The target is a methyltransferase from Actinomycetes, possibly just one domain of it.

Target sequence: MSNTRQTTSNSHVAPEHHLTGHRWVAMGPAGALGSVHSVEGGFTFKLLTDDGYRGVYPTLDVAQSALYAALLPGSEWPEFREH

Starting nanobody, numbered sequentially along the chain: EVQLVESGGGLVKPGGSLRLSCAASGFTFSSYLMAWFRQAPGKEREFVSAINSGGRAKYADSVKGRFTISRDNAKNSLYLQMNSLRAEDTAVYYCAAFDVNRRGSDPDESMVWGQGTLVTVSS

This is the structural model for those sequences.
Amino acid sequence: MSNTRQTTSNSHVAPEHHLTGHRWVAMGPAGALGSVHSVEGGFTFKLLTDDGYRGVYPTLDVAQSALYAALLPGSEWPEFREH
Amino acid sequence: EVQLVESGGGLVKPGGSLRLSCAASGFTFSSYLMAWFRQAPGKEREFVSAINSGGRAKYADSVKGRFTISRDNAKNSLYLQMNSLRAEDTAVYYCAAFDVNRRGSDPDESMVWGQGTLVTVSS
């Protein structure tokens, strides 16, 4: 039996824990670029280099389009992989 | 004052075509992600298509190959060319604009919606 799975000591109310658990990783040619997460009120995204999530969008399609729009100009469309 | 105004809806027979327009004002149109949504009677609003500032478009599976989204940044306008219309395309169509650079997770910020234009596809 192990208790190493606790999110531990500094765990506060985590507003994102209402999630369905669904997330999508945006994959580019050199690896992961960011992710989209379902949240209360819609979907949010984060680039790998970001400190936090950007916005809340009403559908997965719009959140994926928003992630793509935030990439450097000339970027290829990522492959989104559900996890 | 930020505004989106849709036009071009109407009654059309199955197999027909319509072109919707959305006139935007009060924000820097060229920097926003633009989208079309639709809502059929008794159903939830659903995604139709989006186009980013660079012109890259995305479509719902149900409309791929039949609908084409486009934007004219010089005219602050968004368009939806709808071909091969079917009865299930009957809905109020809404124009939407999103500021993709906004940080944070507030659900109601940075979204602008029009009032909609009715499309009826019926024999």

All structures and binding outcomes here are computed, not measured.

Is binding to the target worse or better with the swaps A50Y and R103S? Worse, by prediction. In the starting nanobody, Ala50 grazes the target's Ser65, while Arg103 in CDR3 forms a salt bridge with target Asp50 and lies against target Arg54. The candidate cannot be placed reliably on the target, and neither swap can be singled out. The starting design remains the baseline, the best so far.

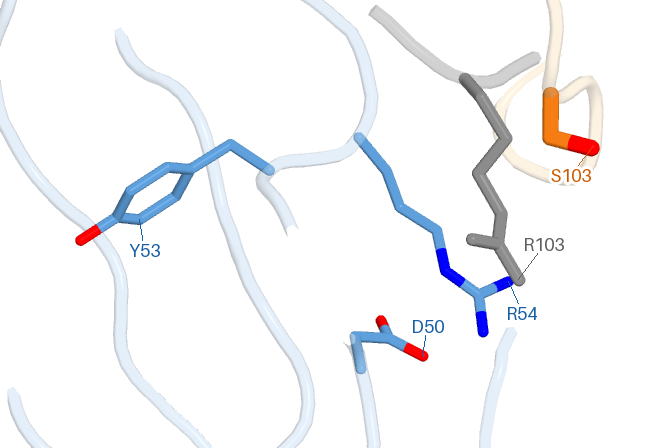
R103S is overlaid on the earlier pose near target Asp50, Tyr53 and Arg54, with the old side chain gray, the new one orange and target residues blue. Only one of the repeated predictions is pictured each time, with dashes for its possible hydrogen bonds; the text follows the consensus of the predictions, so the two can differ.

Does the candidate with K58H and R103K rank as better, worse or a tie? A predicted tie. The binder's Lys58 makes a salt bridge with target Asp61 and a hydrogen bond to Gln64. His58 gives these up but hydrogen-bonds to Asp61 and still rests on target Trp77, which may be enough to compensate. Lys103 loses the arginine's contacts and only brushes target Tyr53. Neither swap is kept.

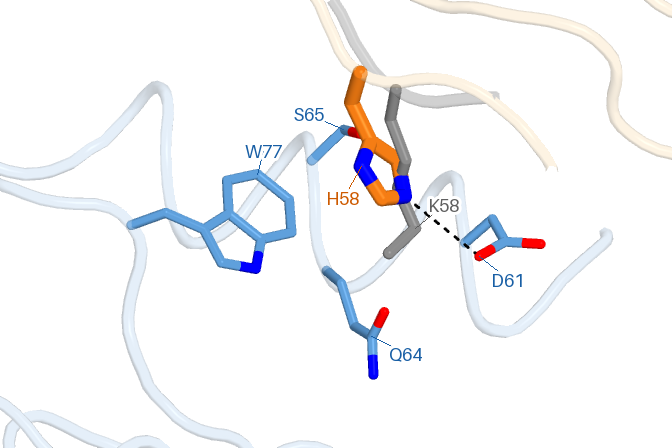
K58H is shown with target Asp61, Gln64, Ser65 and Trp77.

What do N52H and R102Y do to affinity for the target? They are predicted to raise it. In CDR2, Asn52 leans on target Tyr68, and the histidine ring extends that contact along the helix to Ala69. The binder's Tyr102, like the arginine before it, only skims target Arg54 and Gly55. Broader packing could help, as could removing a positive charge near Arg54, but the effects cannot be separated. Both swaps enter the baseline.

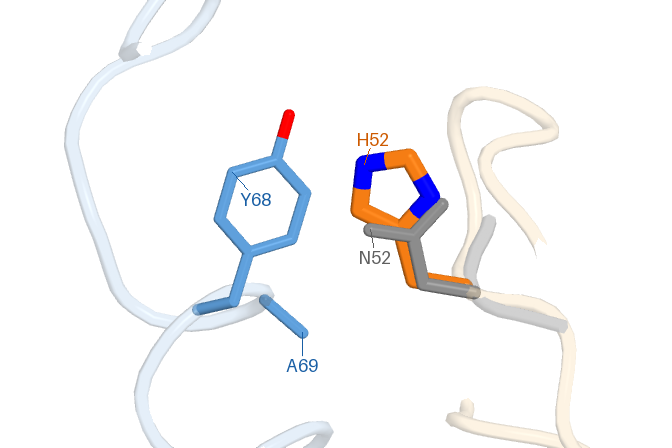
N52H is shown beside target Tyr68 and Ala69.

Do K58S and Y102S leave the target bound more firmly than the baseline does? No, less firmly in the model. Serine is probably too short to replace the binder's Lys58 against target Asp61, Gln64 and Trp77, and the second swap removes a ring near target Arg54 and Gly55. With no dependable pose, this remains an inference. Both swaps are dropped.

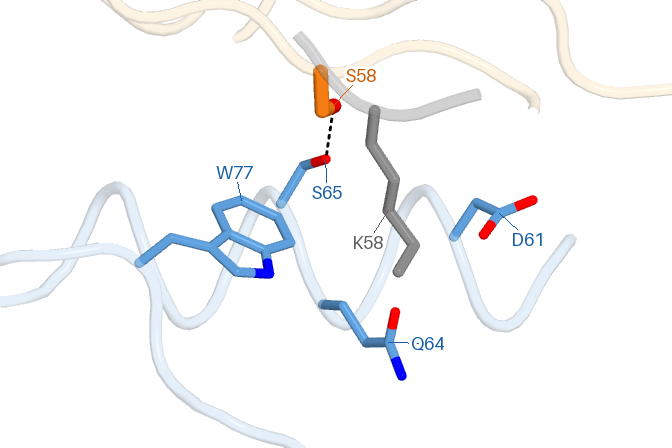
K58S appears among target Asp61, Gln64, Ser65 and Trp77.

Is binding worse or better with S110N? Far better, as computed. Ser110 in CDR3 hardly reaches target Val56. Asparagine, longer and tipped with an amide, hydrogen-bonds to the Val56 backbone and settles against Gly55. The binder's Tyr102 now also meets target Gly55, and its Met111 meets target Pro58. An amide suits exposed backbone, and this one seems to seat its CDR3 neighbors more closely too. S110N joins the baseline.

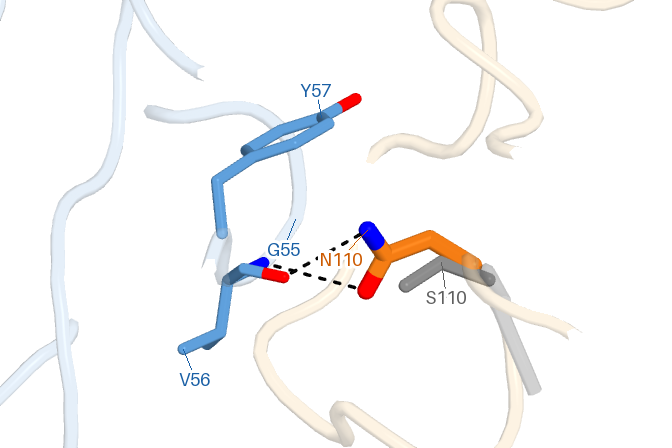
S110N is shown with target Gly55, Val56 and Tyr57.

How would you tag the candidate with N101G and N110T: better, worse or tied? The prediction is worse. The binder's Asn101 hydrogen-bonds to target Arg54, whereas glycine holds no lasting contact and may loosen the loop. Thr110 keeps the bond to the target's Val56 backbone and lies along Gly55 through Tyr57. Elsewhere, binder Met111 gains target Tyr57 and binder Phe47 loses target Thr59. The missing Arg54 bond is a plausible cost, though threonine may contribute. The baseline stands.

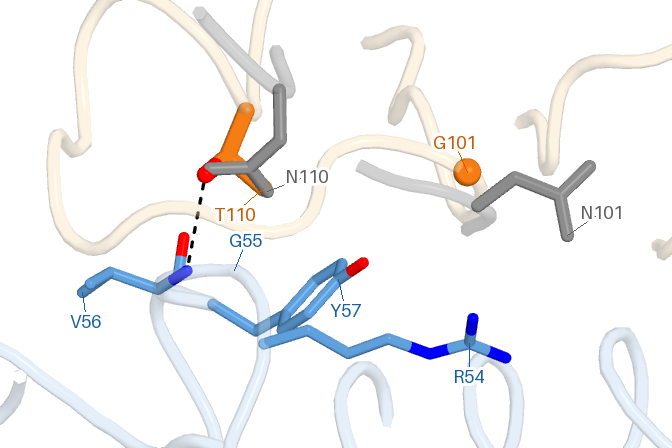
N110T and N101G are shown along target Arg54, Gly55, Val56 and Tyr57.

What happens to affinity with K58F and S105Y? It is predicted to fall sharply. The binder's Phe58 sits against target Tyr68 and Trp77 but cannot reproduce lysine's polar bonds to Asp61 and Gln64. In CDR3, Ser105 touches target His17, while tyrosine lies instead on Val13, Ala14 and Pro15. Leaving Asp61 without its partner may be costly, and so may the bulky tyrosine. Neither is carried forward.

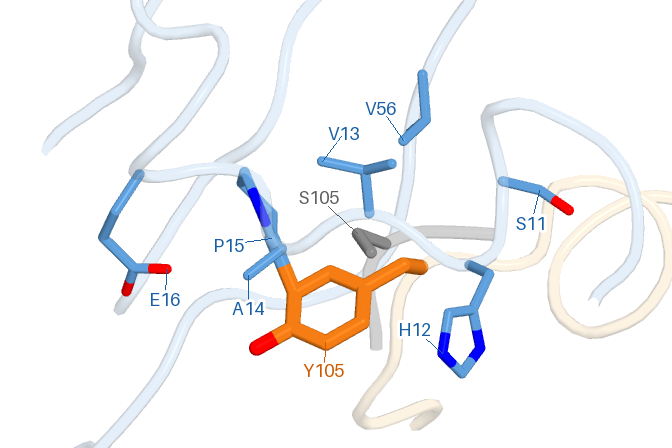
S105Y is shown with target Ser11 through Glu16 and Val56.

Would K58R and N110F hold the target more firmly than the baseline does? No, the modelled grip is weaker. The binder's Arg58 keeps the charge and the contact with target Trp77, yet misses Asp61 and Gln64. Phe110 covers target Gly55 through Tyr57 without asparagine's hydrogen bond. The nanobody shifts, and its Tyr102, Gly104 and Pro107 lose contacts with target Gly55 or Val56. Either larger side chain might disturb the fit, and both are set aside.

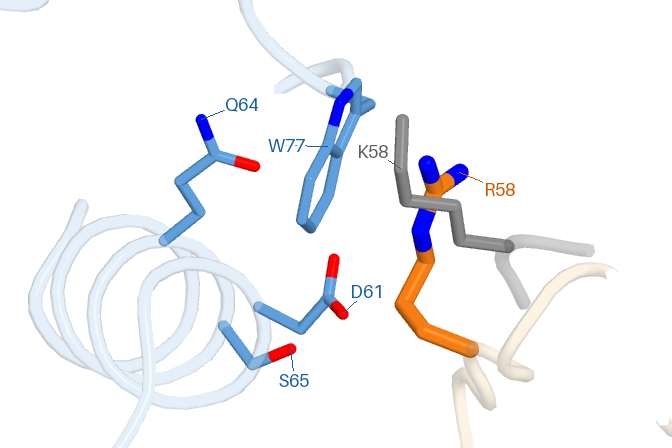
K58R appears with target Asp61, Gln64, Ser65 and Trp77.

Does binding get worse or better with Y102Q? Far worse, the model predicts. The binder's Tyr102 rests on target Gly55, and Gln102 makes a backbone-to-backbone hydrogen bond there instead. Binder Gly104 gains a similar bond to target Tyr53. These contacts do not readily explain so large a loss. Perhaps glycine, lacking a side chain, offers a flat surface that a ring covers better than flexible glutamine does. Tyr102 stays.

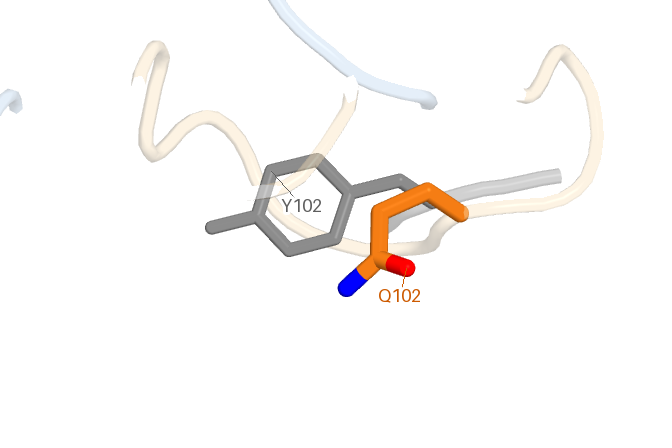
Y102Q is shown with the old binder laid onto the new pose.

Is the H52W candidate better, worse or level with the baseline? Worse, as computed. Tryptophan keeps histidine's contacts with target Tyr68 and Ala69, adds Ser65 and Trp77, and hydrogen-bonds to the Ser65 backbone. The binder's Arg56 also gains a hydrogen bond to target Tyr68. The contacts leave the loss unexplained, a reminder that a busier interface need not rank higher. His52 stays.

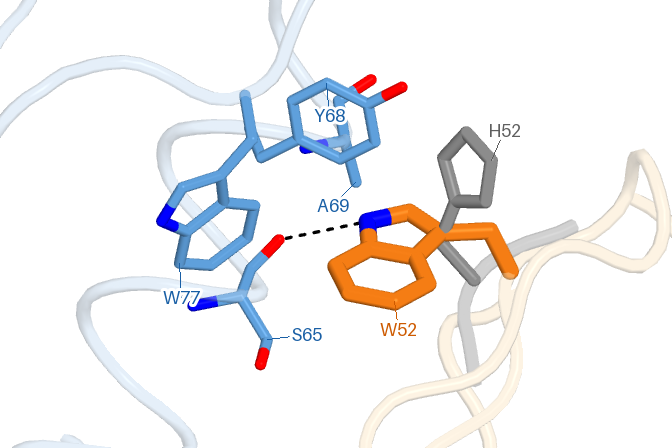
H52W is shown among target Ser65, Tyr68, Ala69 and Trp77.

How do L33Y and R56L affect affinity? They lower predicted affinity greatly. Leu33 in CDR1 fits against Ser65 and Ala66 of the target helix, whereas tyrosine trades Ala66 for Tyr68 and Ala69. Binder position 56 leaves target Tyr68 for Gly74. The pose moves, separating framework Phe37 from target Pro58 and framework Phe47 from target Thr59 and Val62. Tyrosine may be prying the framework away, though its effect is not isolated. The baseline is unchanged.

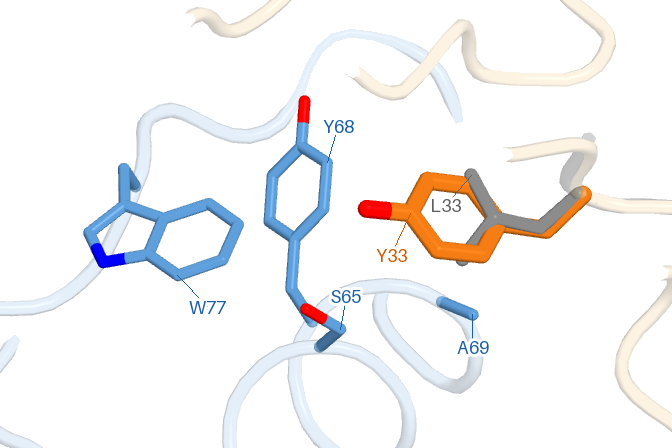
L33Y is shown near target Ser65, Tyr68, Ala69 and Trp77, with the old binder laid onto the new pose.

Is the target held more firmly with L33R and R103K? No, far less firmly by prediction, and no trustworthy pose emerges. Arginine puts a long, charged side chain where the binder's Leu33 meets target Ser65 and Ala66. R103K alters the partner of target Asp50, but it also appears in the earlier tie, so suspicion leans toward L33R without proof. Both are discarded.

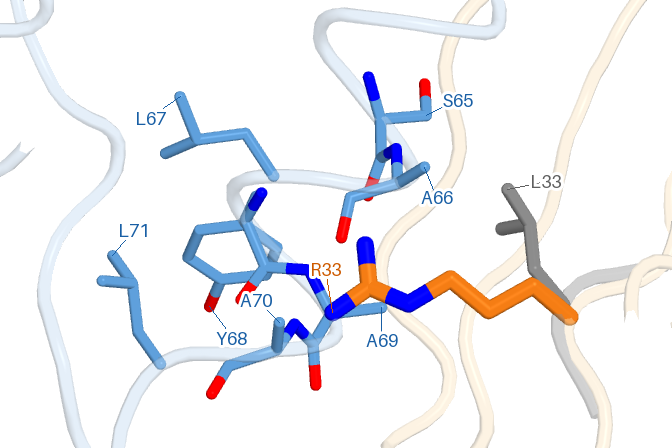
L33R is overlaid on the earlier pose beside target Ser65 through Leu71.

Is binding worse or better with D99F? The computed result is far worse. Asp99 in CDR3 only grazes target Tyr57. Phe99 hydrogen-bonds to that residue through its own backbone, but binder Phe47 loses target Thr59 and binder Asn110 stops resting on target Gly55. Aspartate may therefore matter more for shaping its loop than for touching the target. Asp99 stays.

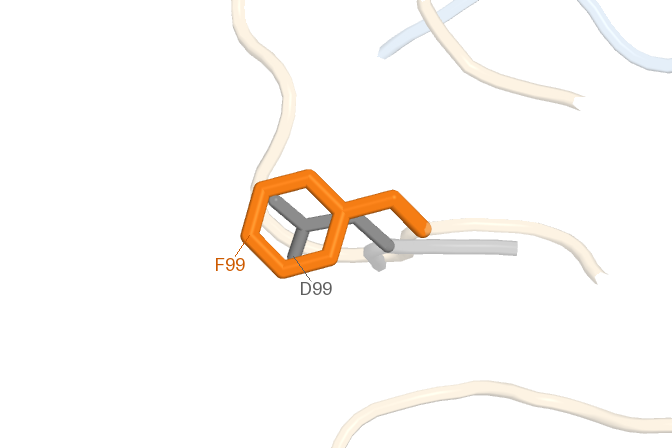
D99F is shown in close-up.

Which fits the candidate with D99E and P107T: better, worse or a tie? Worse, by a wide predicted margin. The backbone of binder Glu99 bonds to target Tyr57, and Thr107 keeps proline's contact with target Val56. However, binder Arg103 no longer lies against target Arg54, and binder Met111 leaves target Pro58. Lengthening the acid or removing the rigid proline could each reshape CDR3. Neither swap is kept.

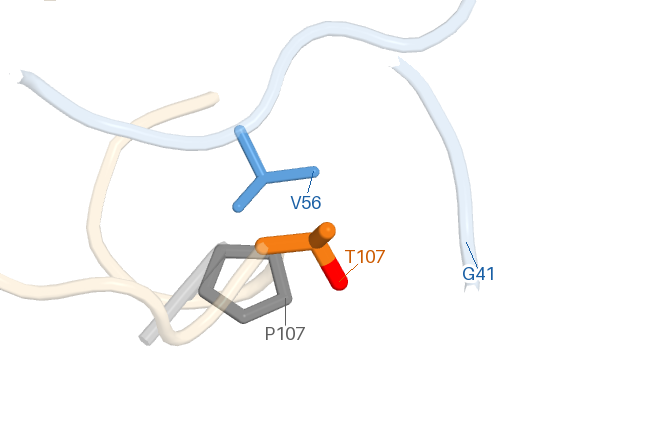
P107T is shown with target Gly41 and Val56.

What do F98K and R103H do to affinity? They are predicted to lower it steeply. The binder's Phe98 lies on a hydrophobic patch of target Tyr57, Pro58 and Val62, probably a poor home for lysine, and His103 replaces the partner of target Asp50. With two swaps at once and no reliable pose, blame cannot be assigned. The baseline stays as it is.

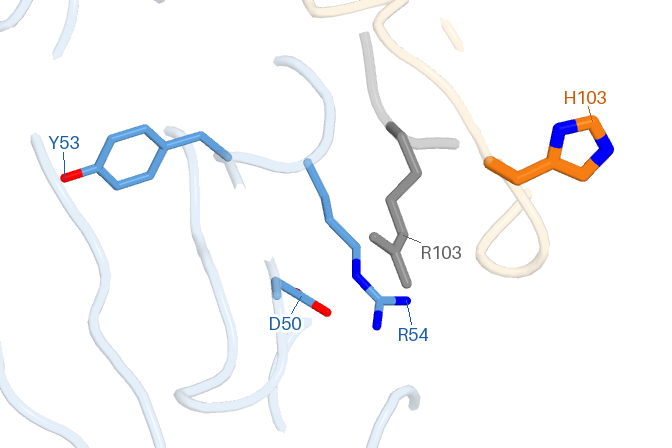
R103H is overlaid on the earlier pose near target Asp50, Tyr53 and Arg54.

Do R103I and S105H leave the target bound more firmly than the baseline does? Yes, more firmly in the model. The binder's Arg103 pairs with target Asp50 but also sits close to the positive Arg54. Isoleucine gives up the salt bridge, removes that likely repulsion and nestles against target Gly52 and Arg54. His105 keeps serine's contact with target His17 and adds Glu16, while binder Gly104 gains a backbone-to-backbone bond with target Tyr53. Either swap may drive the gain, and both enter the baseline.

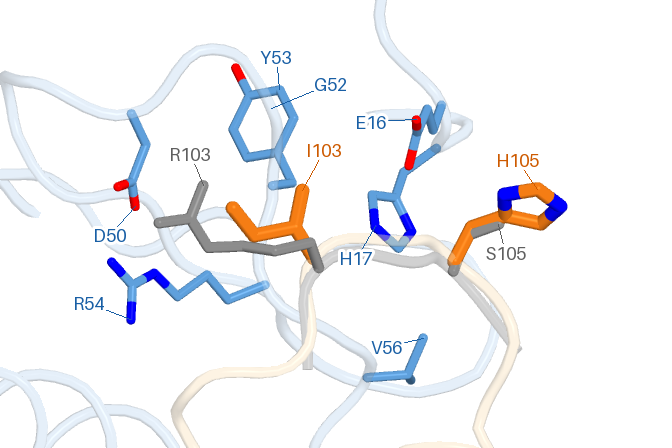
R103I and S105H are shown with target Glu16, His17, Asp50, Gly52, Tyr53 and Arg54.

The best design overall carries N52H, R102Y, R103I, S105H and S110N, and is predicted to bind far better than the start: EVQLVESGGGLVKPGGSLRLSCAASGFTFSSYLMAWFRQAPGKEREFVSAIHSGGRAKYADSVKGRFTISRDNAKNSLYLQMNSLRAEDTAVYYCAAFDVNYIGHDPDENMVWGQGTLVTVSS

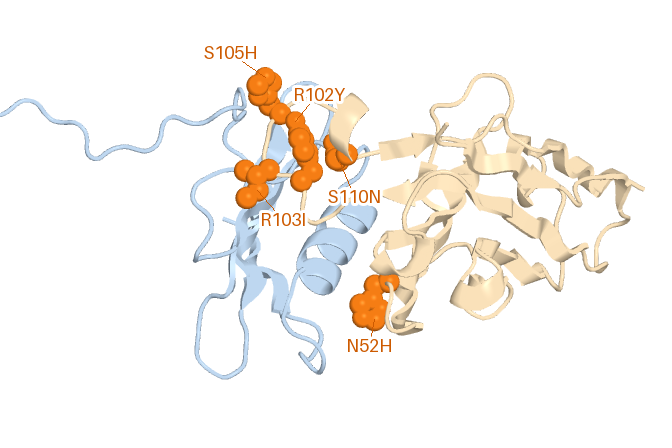
The final complex shows the target in pale blue, the binder in pale orange and the changed side chains as orange spheres.

The predictions favor a hydrophobic binder surface, with Leu33, Phe37, Phe47, Phe98, Val100, Met111 and Trp113 covering the target from Tyr57 into the helix. Beside it, they favor a polar partner for target Asp61, such as Lys58, and histidine over tryptophan at binder position 52. Along the target's Gly52 to Val56 loop, they favor a CDR3 with hydrogen-bonding asparagines at 101 and 110, a ring at 102 and isoleucine at 103, the last accompanied by His105 against target Glu16 and His17. Single swaps most clearly support the binder's Asn110, Tyr102 and Asp99. The predictions discourage replacing these and, less certainly because the swaps come in pairs, placing bulk or charge at binder position 33, charge at 98 or threonine at 107.